# Mutating a minibinder against a probable molybdenum cofactor guanylyltransferase

The target was a probable molybdenum cofactor guanylyltransferase from a Planctomycetota bacterium.

Target sequence: MGVSAVILAGGRATRMQGEKPLRLLKGRTLLQHSNDLVAPLADEIIVASGTRNLDLPDGAISAPDSPGFTGQGPLAGILAGLNTASHEHIIVLACDLPNLPLALLQRMLDRLADTSCCWCEHSGHPEPLAAAVRKTPAKAIIDEALKAGQNKVMPCWLGLPHRILGEADLTEFQPLQQTFANINTLQDLEAQEGSNNEA

Starting binder sequence: MGRLLRKLRKALRRTADENPNATEPSLEAEYDAHFMGFKRKAERQLDEATGGRASEEAKRELQRELARIYEEVKAEFFAYAEEVKNQ

Structure prediction before any mutation:
């Protein structure tokens, strides 16, 4: 079964704090880190570029926001990616989570045998922008949501047959605070010279 | 297959470089995820090269090759991860 990865790198500069997909981490952009993370699992990599014109990793495909849904946040970017995707099994990944392990993404993909959507939750916090989905039902629920003026991802995921990976499912990925640390959190940890997960 | 194998090794070395303090269970999970992706791509290459008509002998030969690669590359990955840990 083929896999398409949709990397979320869009949105207006102010929403993404400007240049977040182009921010460097250990000499590579966050976009490049995300591409390298998903490449072993993906047969196709799509960058949901929003309204930006980005230099893409080699072989990646750009998916700008669709007319009519421009600038409506991550949900619009996901829809653009799903409309471009060739495969039914999808990884959706925000580029600001550089520490995610490949094995966690694979585990979410494995759940698509029995469901249409899988994401993680840790310490009561869902991570909806690191998810596996089936393309066809996800496109349908997202298109309906956007046409109704609803632009939040979680209601769409909750409206699909789904599985949530909780802490009992994620024991080999501890500490979860490091695994799910976003780029801003990692920079705070580096400033303290504390231990960090160097993705 | 040679190109896929080079990509597998490169991605595994990057994984080890970026996770010098990873536990053995974490590294095993990462290895198996990387190998699963490699295996799927190798199987697709055979399917494409034969137009979906690969003989049973060709399929068995691929599975024997994949089994050999699994053990060889796993040993390489863990040896490399150990070197990284000792730096």
């Amino acid at each position: 079964m083929g896999v398409s990865a949709v990397i979320l790198a869009g949105g207006r500069a102010t929403r993404m704090q400007g240049e977040k997909p182009l921010r460097l981490l250990k000499g590579r952009t966050l976009l490049q880190h995300s591409n390298d993370l998903v490449a072993p699992l993906a047969d196709e990599i799509i960058v949901a570029s929003g309204t930006r014109n980005l230099d893409l990793p080699d072989g990646a495909i750009s998916a700008p926001d669709s007319p009519g849904f421009t600038g409506q946040g991550p949900l619009a970017g996901i829809l653009a990616g799903l409309n471009t995707a060739s495969h039914e099994h999808i990884i959706v990944l925000a580029c600001d989570l550089p520490n995610l392990p490949l094995a966690l993404l694979q585990r979410m993909l494995d759940r698509l045998a029995d469901t249409s959507c899988c994401w993680c939750e840790h310490s009561g916090h869902p991570e909806p922008l690191a998810a596996a989905v089936r393309k066809t039902p996800a496109k349908a629920i997202i298109d309906e949501a956007l046409k109704a003026g609803q632009n939040k991802v979680m209601p769409c995921w909750l409206g699909l047959p789904h599985r949530i990976l909780g802490e009992a499912d994620l024991t080999e990925f501890q500490p979860l605070q490091q695994t799910f640390a976003n780029i801003n959190t990692l920079q705070d940890l580096e400033a303290q010279e504390g231990s960090n997960n160097e993705a | 297959m040679g190109r896929l194998l080079r990509k597998l090794r490169k991605a595994l070395r990057r994984t080890a470089d970026e996770n010098p303090n990873a536990t053995e269970p974490s590294l095993e999970a990462e290895y198996d995820a990387h190998f699963m992706g490699f295996k799927r791509k190798a199987e697709r290459q055979l399917d494409e090269a034969t137009g979906g008509r690969a003989s049973e002998e060709a399929k068995r030969e691929l599975q024997r090759e994949l089994a050999r690669i699994y053990e060889e590359v796993k040993a390489e990955f863990f040896a490399y991860a150990e070197e990284v840990k000792n730096q």

Binding was never measured, and every structure and outcome described here is a computational prediction.

## Trial 1: A22G

Binder residue A22, in the loop between helices 1 and 2, had no consistent contact with the target. Introduced into the starting design, A22G severely compromised the predicted affinity and was discarded. The variant could not be placed reliably on the target. No lost contact explains this, although glycine may have loosened a loop that positions the helices.

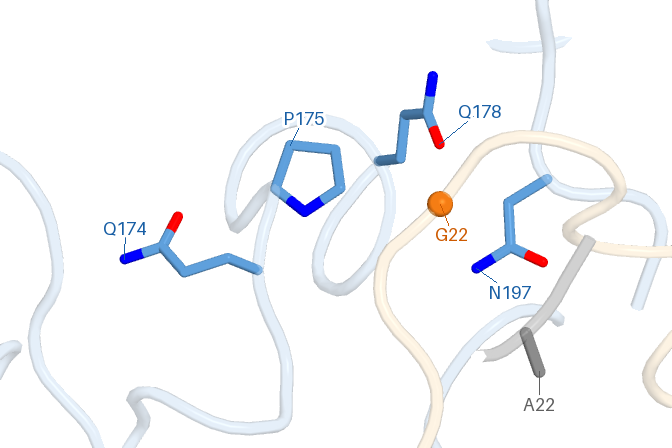
A22G overlaid on the parent's pose, with the old side chain in gray, the new residue in orange and target Q174, P175, Q178 and N197 in blue. Dashes in these pictures mark polar contacts in a single prediction; the description keeps to bonds found in a majority of the models.

## Trial 2: K41A

K41, on binder helix 2, hydrogen-bonded to the backbone of target A39 and A42. With K41A, the target was predicted to be held far more weakly, so lysine stayed. No dependable binding mode emerged. Lysine's ammonium group can donate hydrogen bonds to backbone carbonyls, and alanine probably lacked both the reach and the chemistry to replace it.

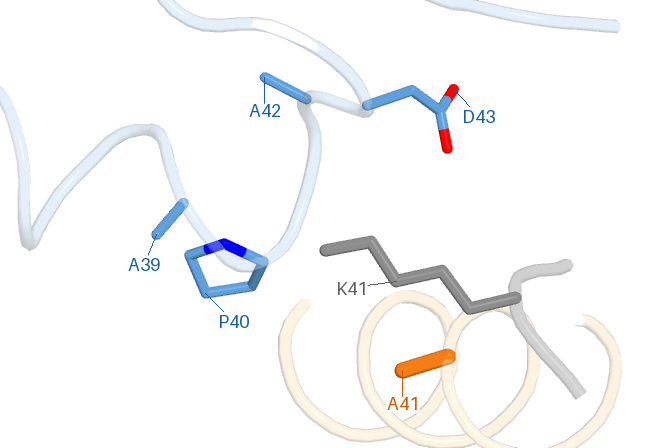
K41A beside target A39, P40, A42 and D43.

## Trial 3: M36S

M36, on binder helix 2, rested against target Q106. Under M36S, the modelled interface became much stronger, and the variant became the parent for subsequent mutations. Serine only grazed Q106, so the contacts do not account for the gain. A small polar group may have suited this polar neighbor better than a hydrophobic one.

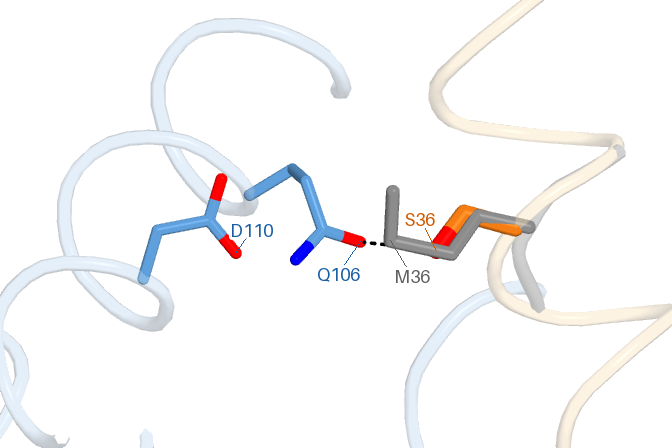
M36S with target Q106 and D110.

## Trial 4: A22G

A22G was tried again, now in the M36S parent, where the binder's loop alanine still made no lasting target contact. In predicted binding, the variant was greatly impaired, and it was dropped. Once more, no well-defined complex was found. The same result in both backgrounds suggests that the loop tolerated glycine's extra backbone freedom poorly.

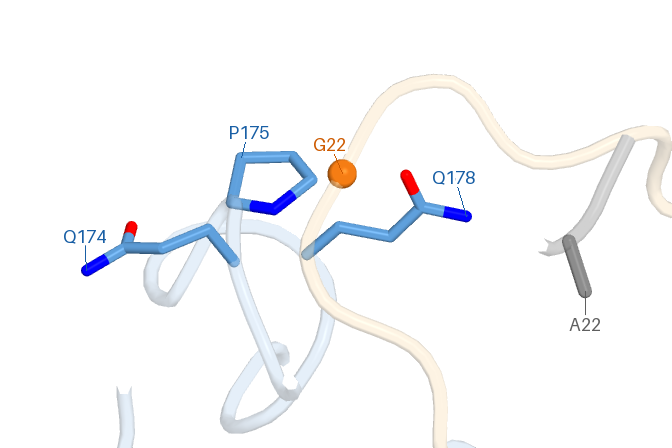
A22G superimposed on the parent's pose, with target Q174, P175 and Q178.

## Trial 5: R44K

R44, on binder helix 2, lay against target D43 and formed a salt bridge with it. In the R44K variant, the computed association was weaker than in the parent, and arginine was retained. Lysine kept the charge but made only marginal contact with D43. Arginine's longer reach and flat guanidinium group probably paired better with this carboxylate.

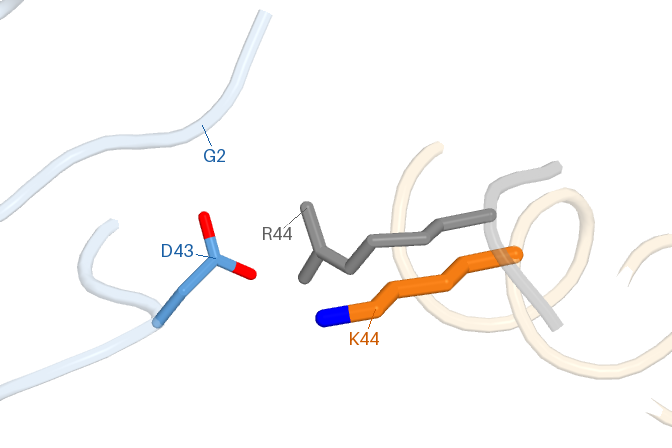
R44K near target G2 and D43.

## Trial 6: K41W

K41W put a large aromatic ring in place of the binder lysine that hydrogen-bonded to the backbone of target A39 and A42. The variant's predicted binding was far weaker than the parent's, and it was set aside. It found no convincing position on the target. Since alanine had also fared badly, the likely problem was loss of the flexible, charged donor, perhaps compounded by crowding.

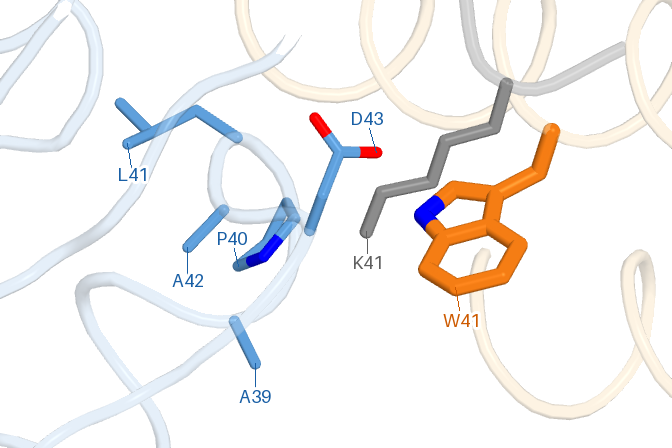
K41W alongside target A39 through D43.

## Trial 7: S36A

S36A removed the hydroxyl from the binder's helix 2 serine, which lightly touched target Q106. The mutation sharply reduced the expected affinity, so serine remained. The binder's placement became uncertain, a change that the faint original contact cannot explain. Methionine and alanine both fared worse than serine, suggesting that the hydroxyl mattered and small size alone was insufficient.

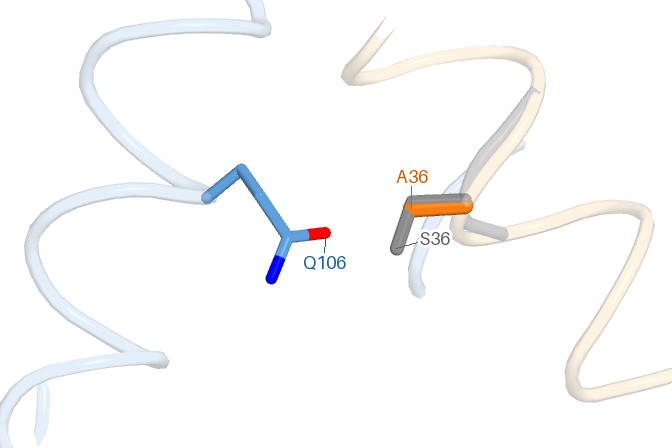
S36A next to target Q106.

## Trial 8: A29G

A29, on binder helix 2, brushed target A103 and E172. With A29G, the target was predicted to be held about equally tightly, and the parent was kept. Glycine retained only a slight contact with A103. The alanine methyl group apparently contributed little in this parent.

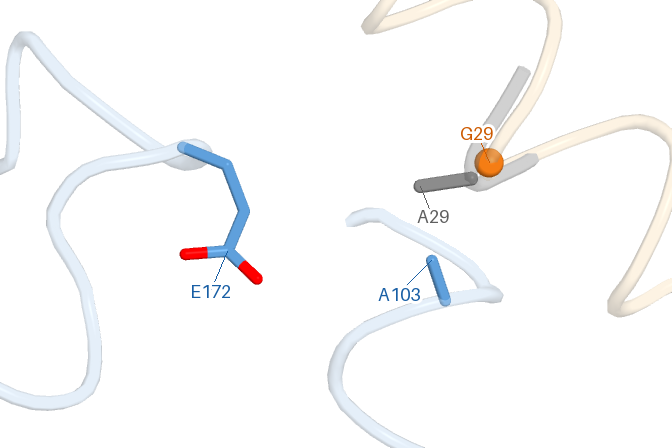
A29G with target A103 and E172.

## Trial 9: A33K

A33, on binder helix 2, nestled against target L102, A103 and Q106. Under A33K, the modelled interface became far weaker, and the mutation was rejected. No reliable docking arrangement remained. Alanine lets helices approach closely, and a long, charged side chain probably could not fit against this largely nonpolar patch of the target helix.

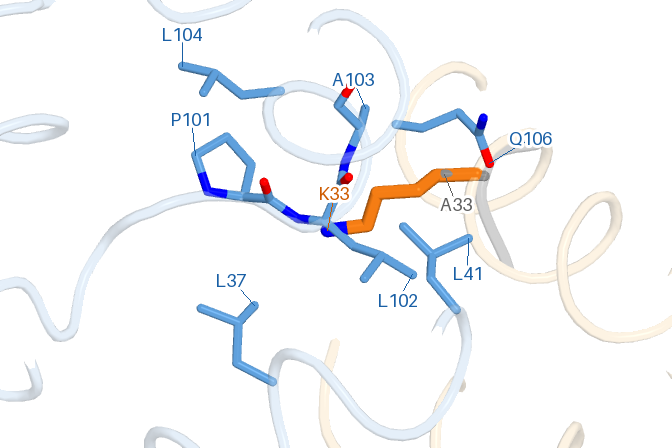
A33K laid onto the parent's pose, with target residues including L102, A103 and Q106.

## Trial 10: A11S

A11, on binder helix 1, made glancing contact with target P40. In predicted binding, the A11S variant was improved, and it became the parent, carrying both A11S and M36S. Serine touched P40 just as lightly, leaving the gain unexplained by contacts. Its hydroxyl may have suited a partly solvated position at the edge of the interface.

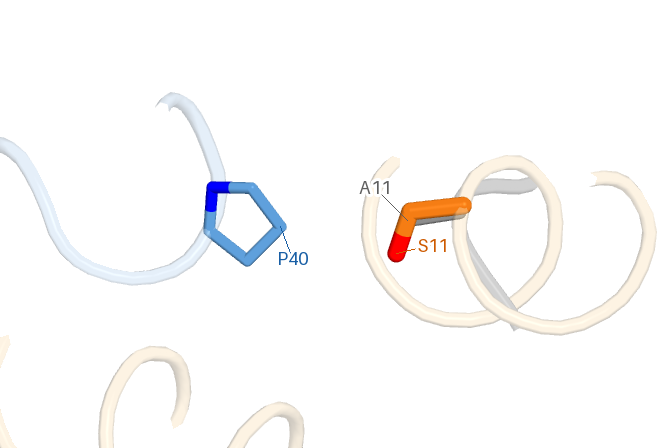
A11S beside target P40.

## Trial 11: E30D

E30, on binder helix 2, packed against target P101 and L102 and hydrogen-bonded to the backbone of L102 and A103. In the E30D variant, computed binding was weaker than in the parent, so glutamate stayed.

Aspartate preserved the backbone hydrogen bonds but lost the packing. Elsewhere, binder A29 lost the packing it had in this parent against target F173, while binder R14 gained a salt bridge to target D36. Glutamate's extra methylene probably allowed it to cover the nonpolar surface while its carboxylate reached the backbone amides.

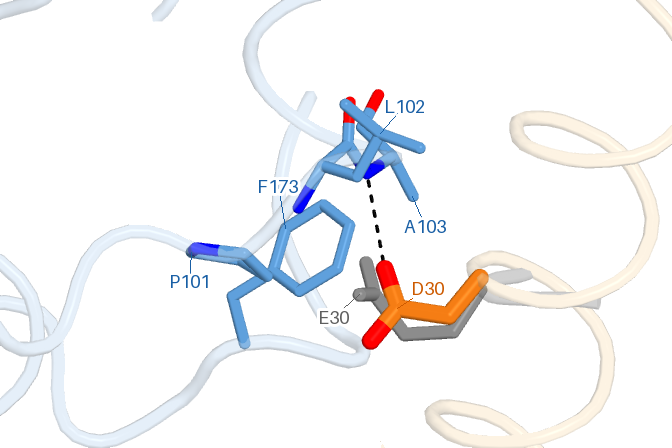
E30D with target P101, L102, A103 and F173.

## Trial 12: K41M

In this parent, binder K41 hydrogen-bonded to the backbone of target A39, P40 and A42. K41M substituted an uncharged chain of similar size. Its predicted binding was much weaker than the parent's, and it was not carried forward. Methionine lay against target L41 and A42 without forming the hydrogen bonds. Together with the alanine and tryptophan results, this points to the ammonium group as lysine's key contribution.

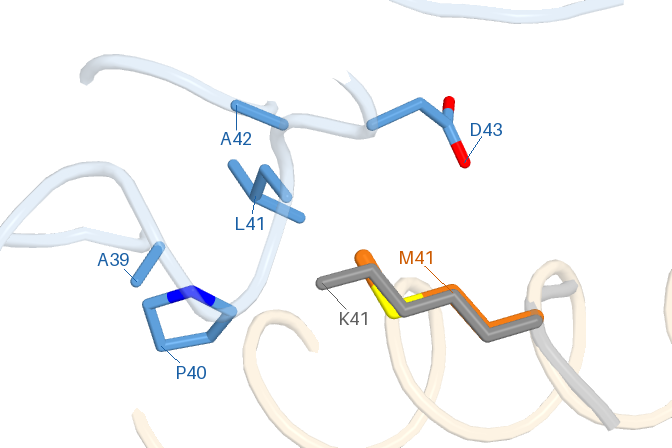
K41M alongside target A39 through D43.

## Trial 13: S26F

S26, near the start of binder helix 2, scarcely reached target E172. Introduced into the binder, S26F improved the predicted affinity and joined A11S and M36S in the parent. Phenylalanine settled against target P101 and F173. Aromatic rings pack well against proline and against one another, so the gain probably came from covering a nonpolar patch that serine had left unused.

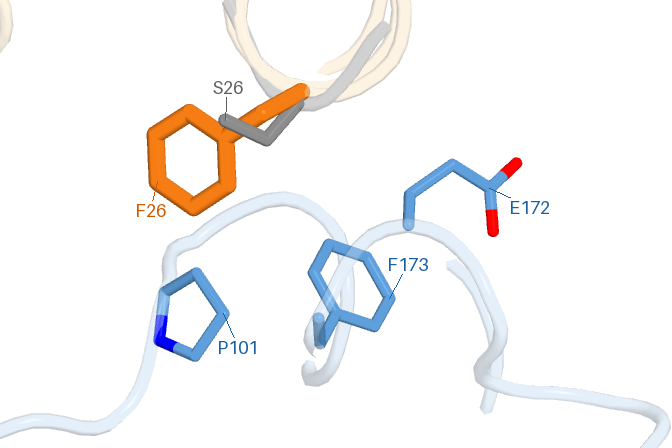
S26F with target P101, E172 and F173.

## Trial 14: R40Q

R40, on binder helix 2, hydrogen-bonded to the backbone of target L41 and formed a salt bridge with target D43. With R40Q, the target was expected to be held more weakly, and arginine was kept. Glutamine lost these interactions and merely skimmed target M1. Removing a positive charge near the acidic D43 was a plausible cause.

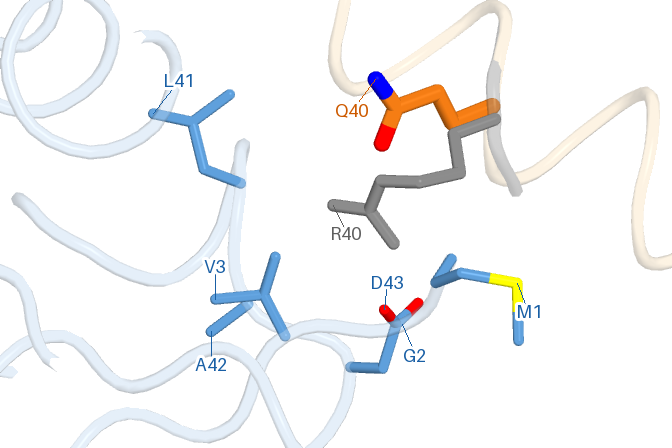
R40Q near target M1, L41 and D43.

## Trial 15: R40K

R40K replaced the same binder arginine, which engaged target D43 and the L41 backbone, with another basic residue. Under this mutation, the modelled interface became neither clearly stronger nor clearly weaker, and the parent stood. Lysine made no persistent target contact. Compared with glutamine, this suggests that positive charge in the vicinity mattered more than arginine's particular bonds.

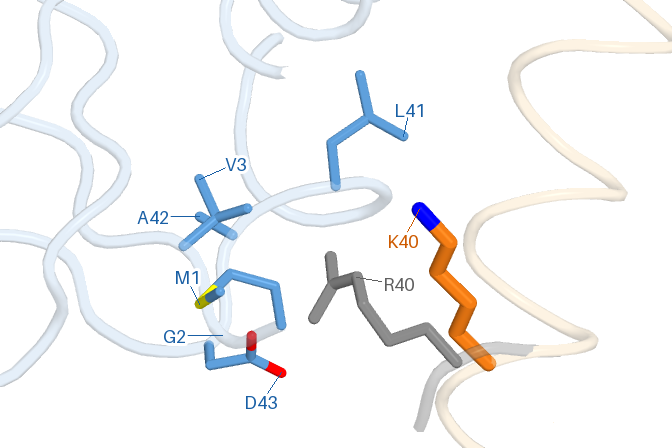
R40K near target M1, L41 and D43.

## The final design and what the target favors

The best design combined A11S, S26F and M36S. It had a confidently modelled interface and was predicted to bind far better than the starting design.

Final binder sequence: MGRLLRKLRKSLRRTADENPNATEPFLEAEYDAHFSGFKRKAERQLDEATGGRASEEAKRELQRELARIYEEVKAEFFAYAEEVKNQ

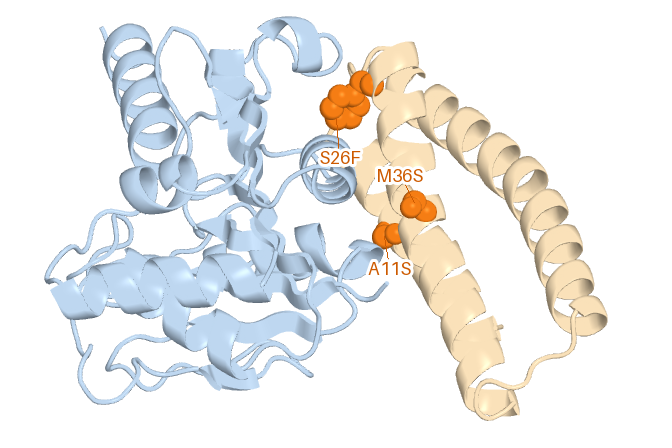
The final complex, with the target in pale blue, the binder in pale orange and the side chains changed by A11S, S26F and M36S as orange spheres.

The predictions favor a binder whose helix 2 carries most of the interface. Facing target A39 through D43, they favor basic side chains: lysine at binder position 41 to bond with the backbone, arginine at 44 to pair with D43, and either arginine or lysine at 40.

Facing target P101, L102, A103 and F173, they favor close packing, with an aromatic ring at binder position 26, a small alanine at 33, and a glutamate at 30 that also bonds to the backbone. Serine is preferred at binder positions 11 and 36, for reasons the contacts leave open. The final model also places binder R14 against target D36, binder E18 in a salt bridge with target R28, and binder H34 against target P40 and L102, although these positions were never varied.

The predictions most strongly disfavor glycine at binder loop position 22, lysine at 33, and the nonpolar residues tried at 36 and 41. They also weigh against neutralizing position 40 and against shortening the side chains at 30 and 44, even when the charge is preserved.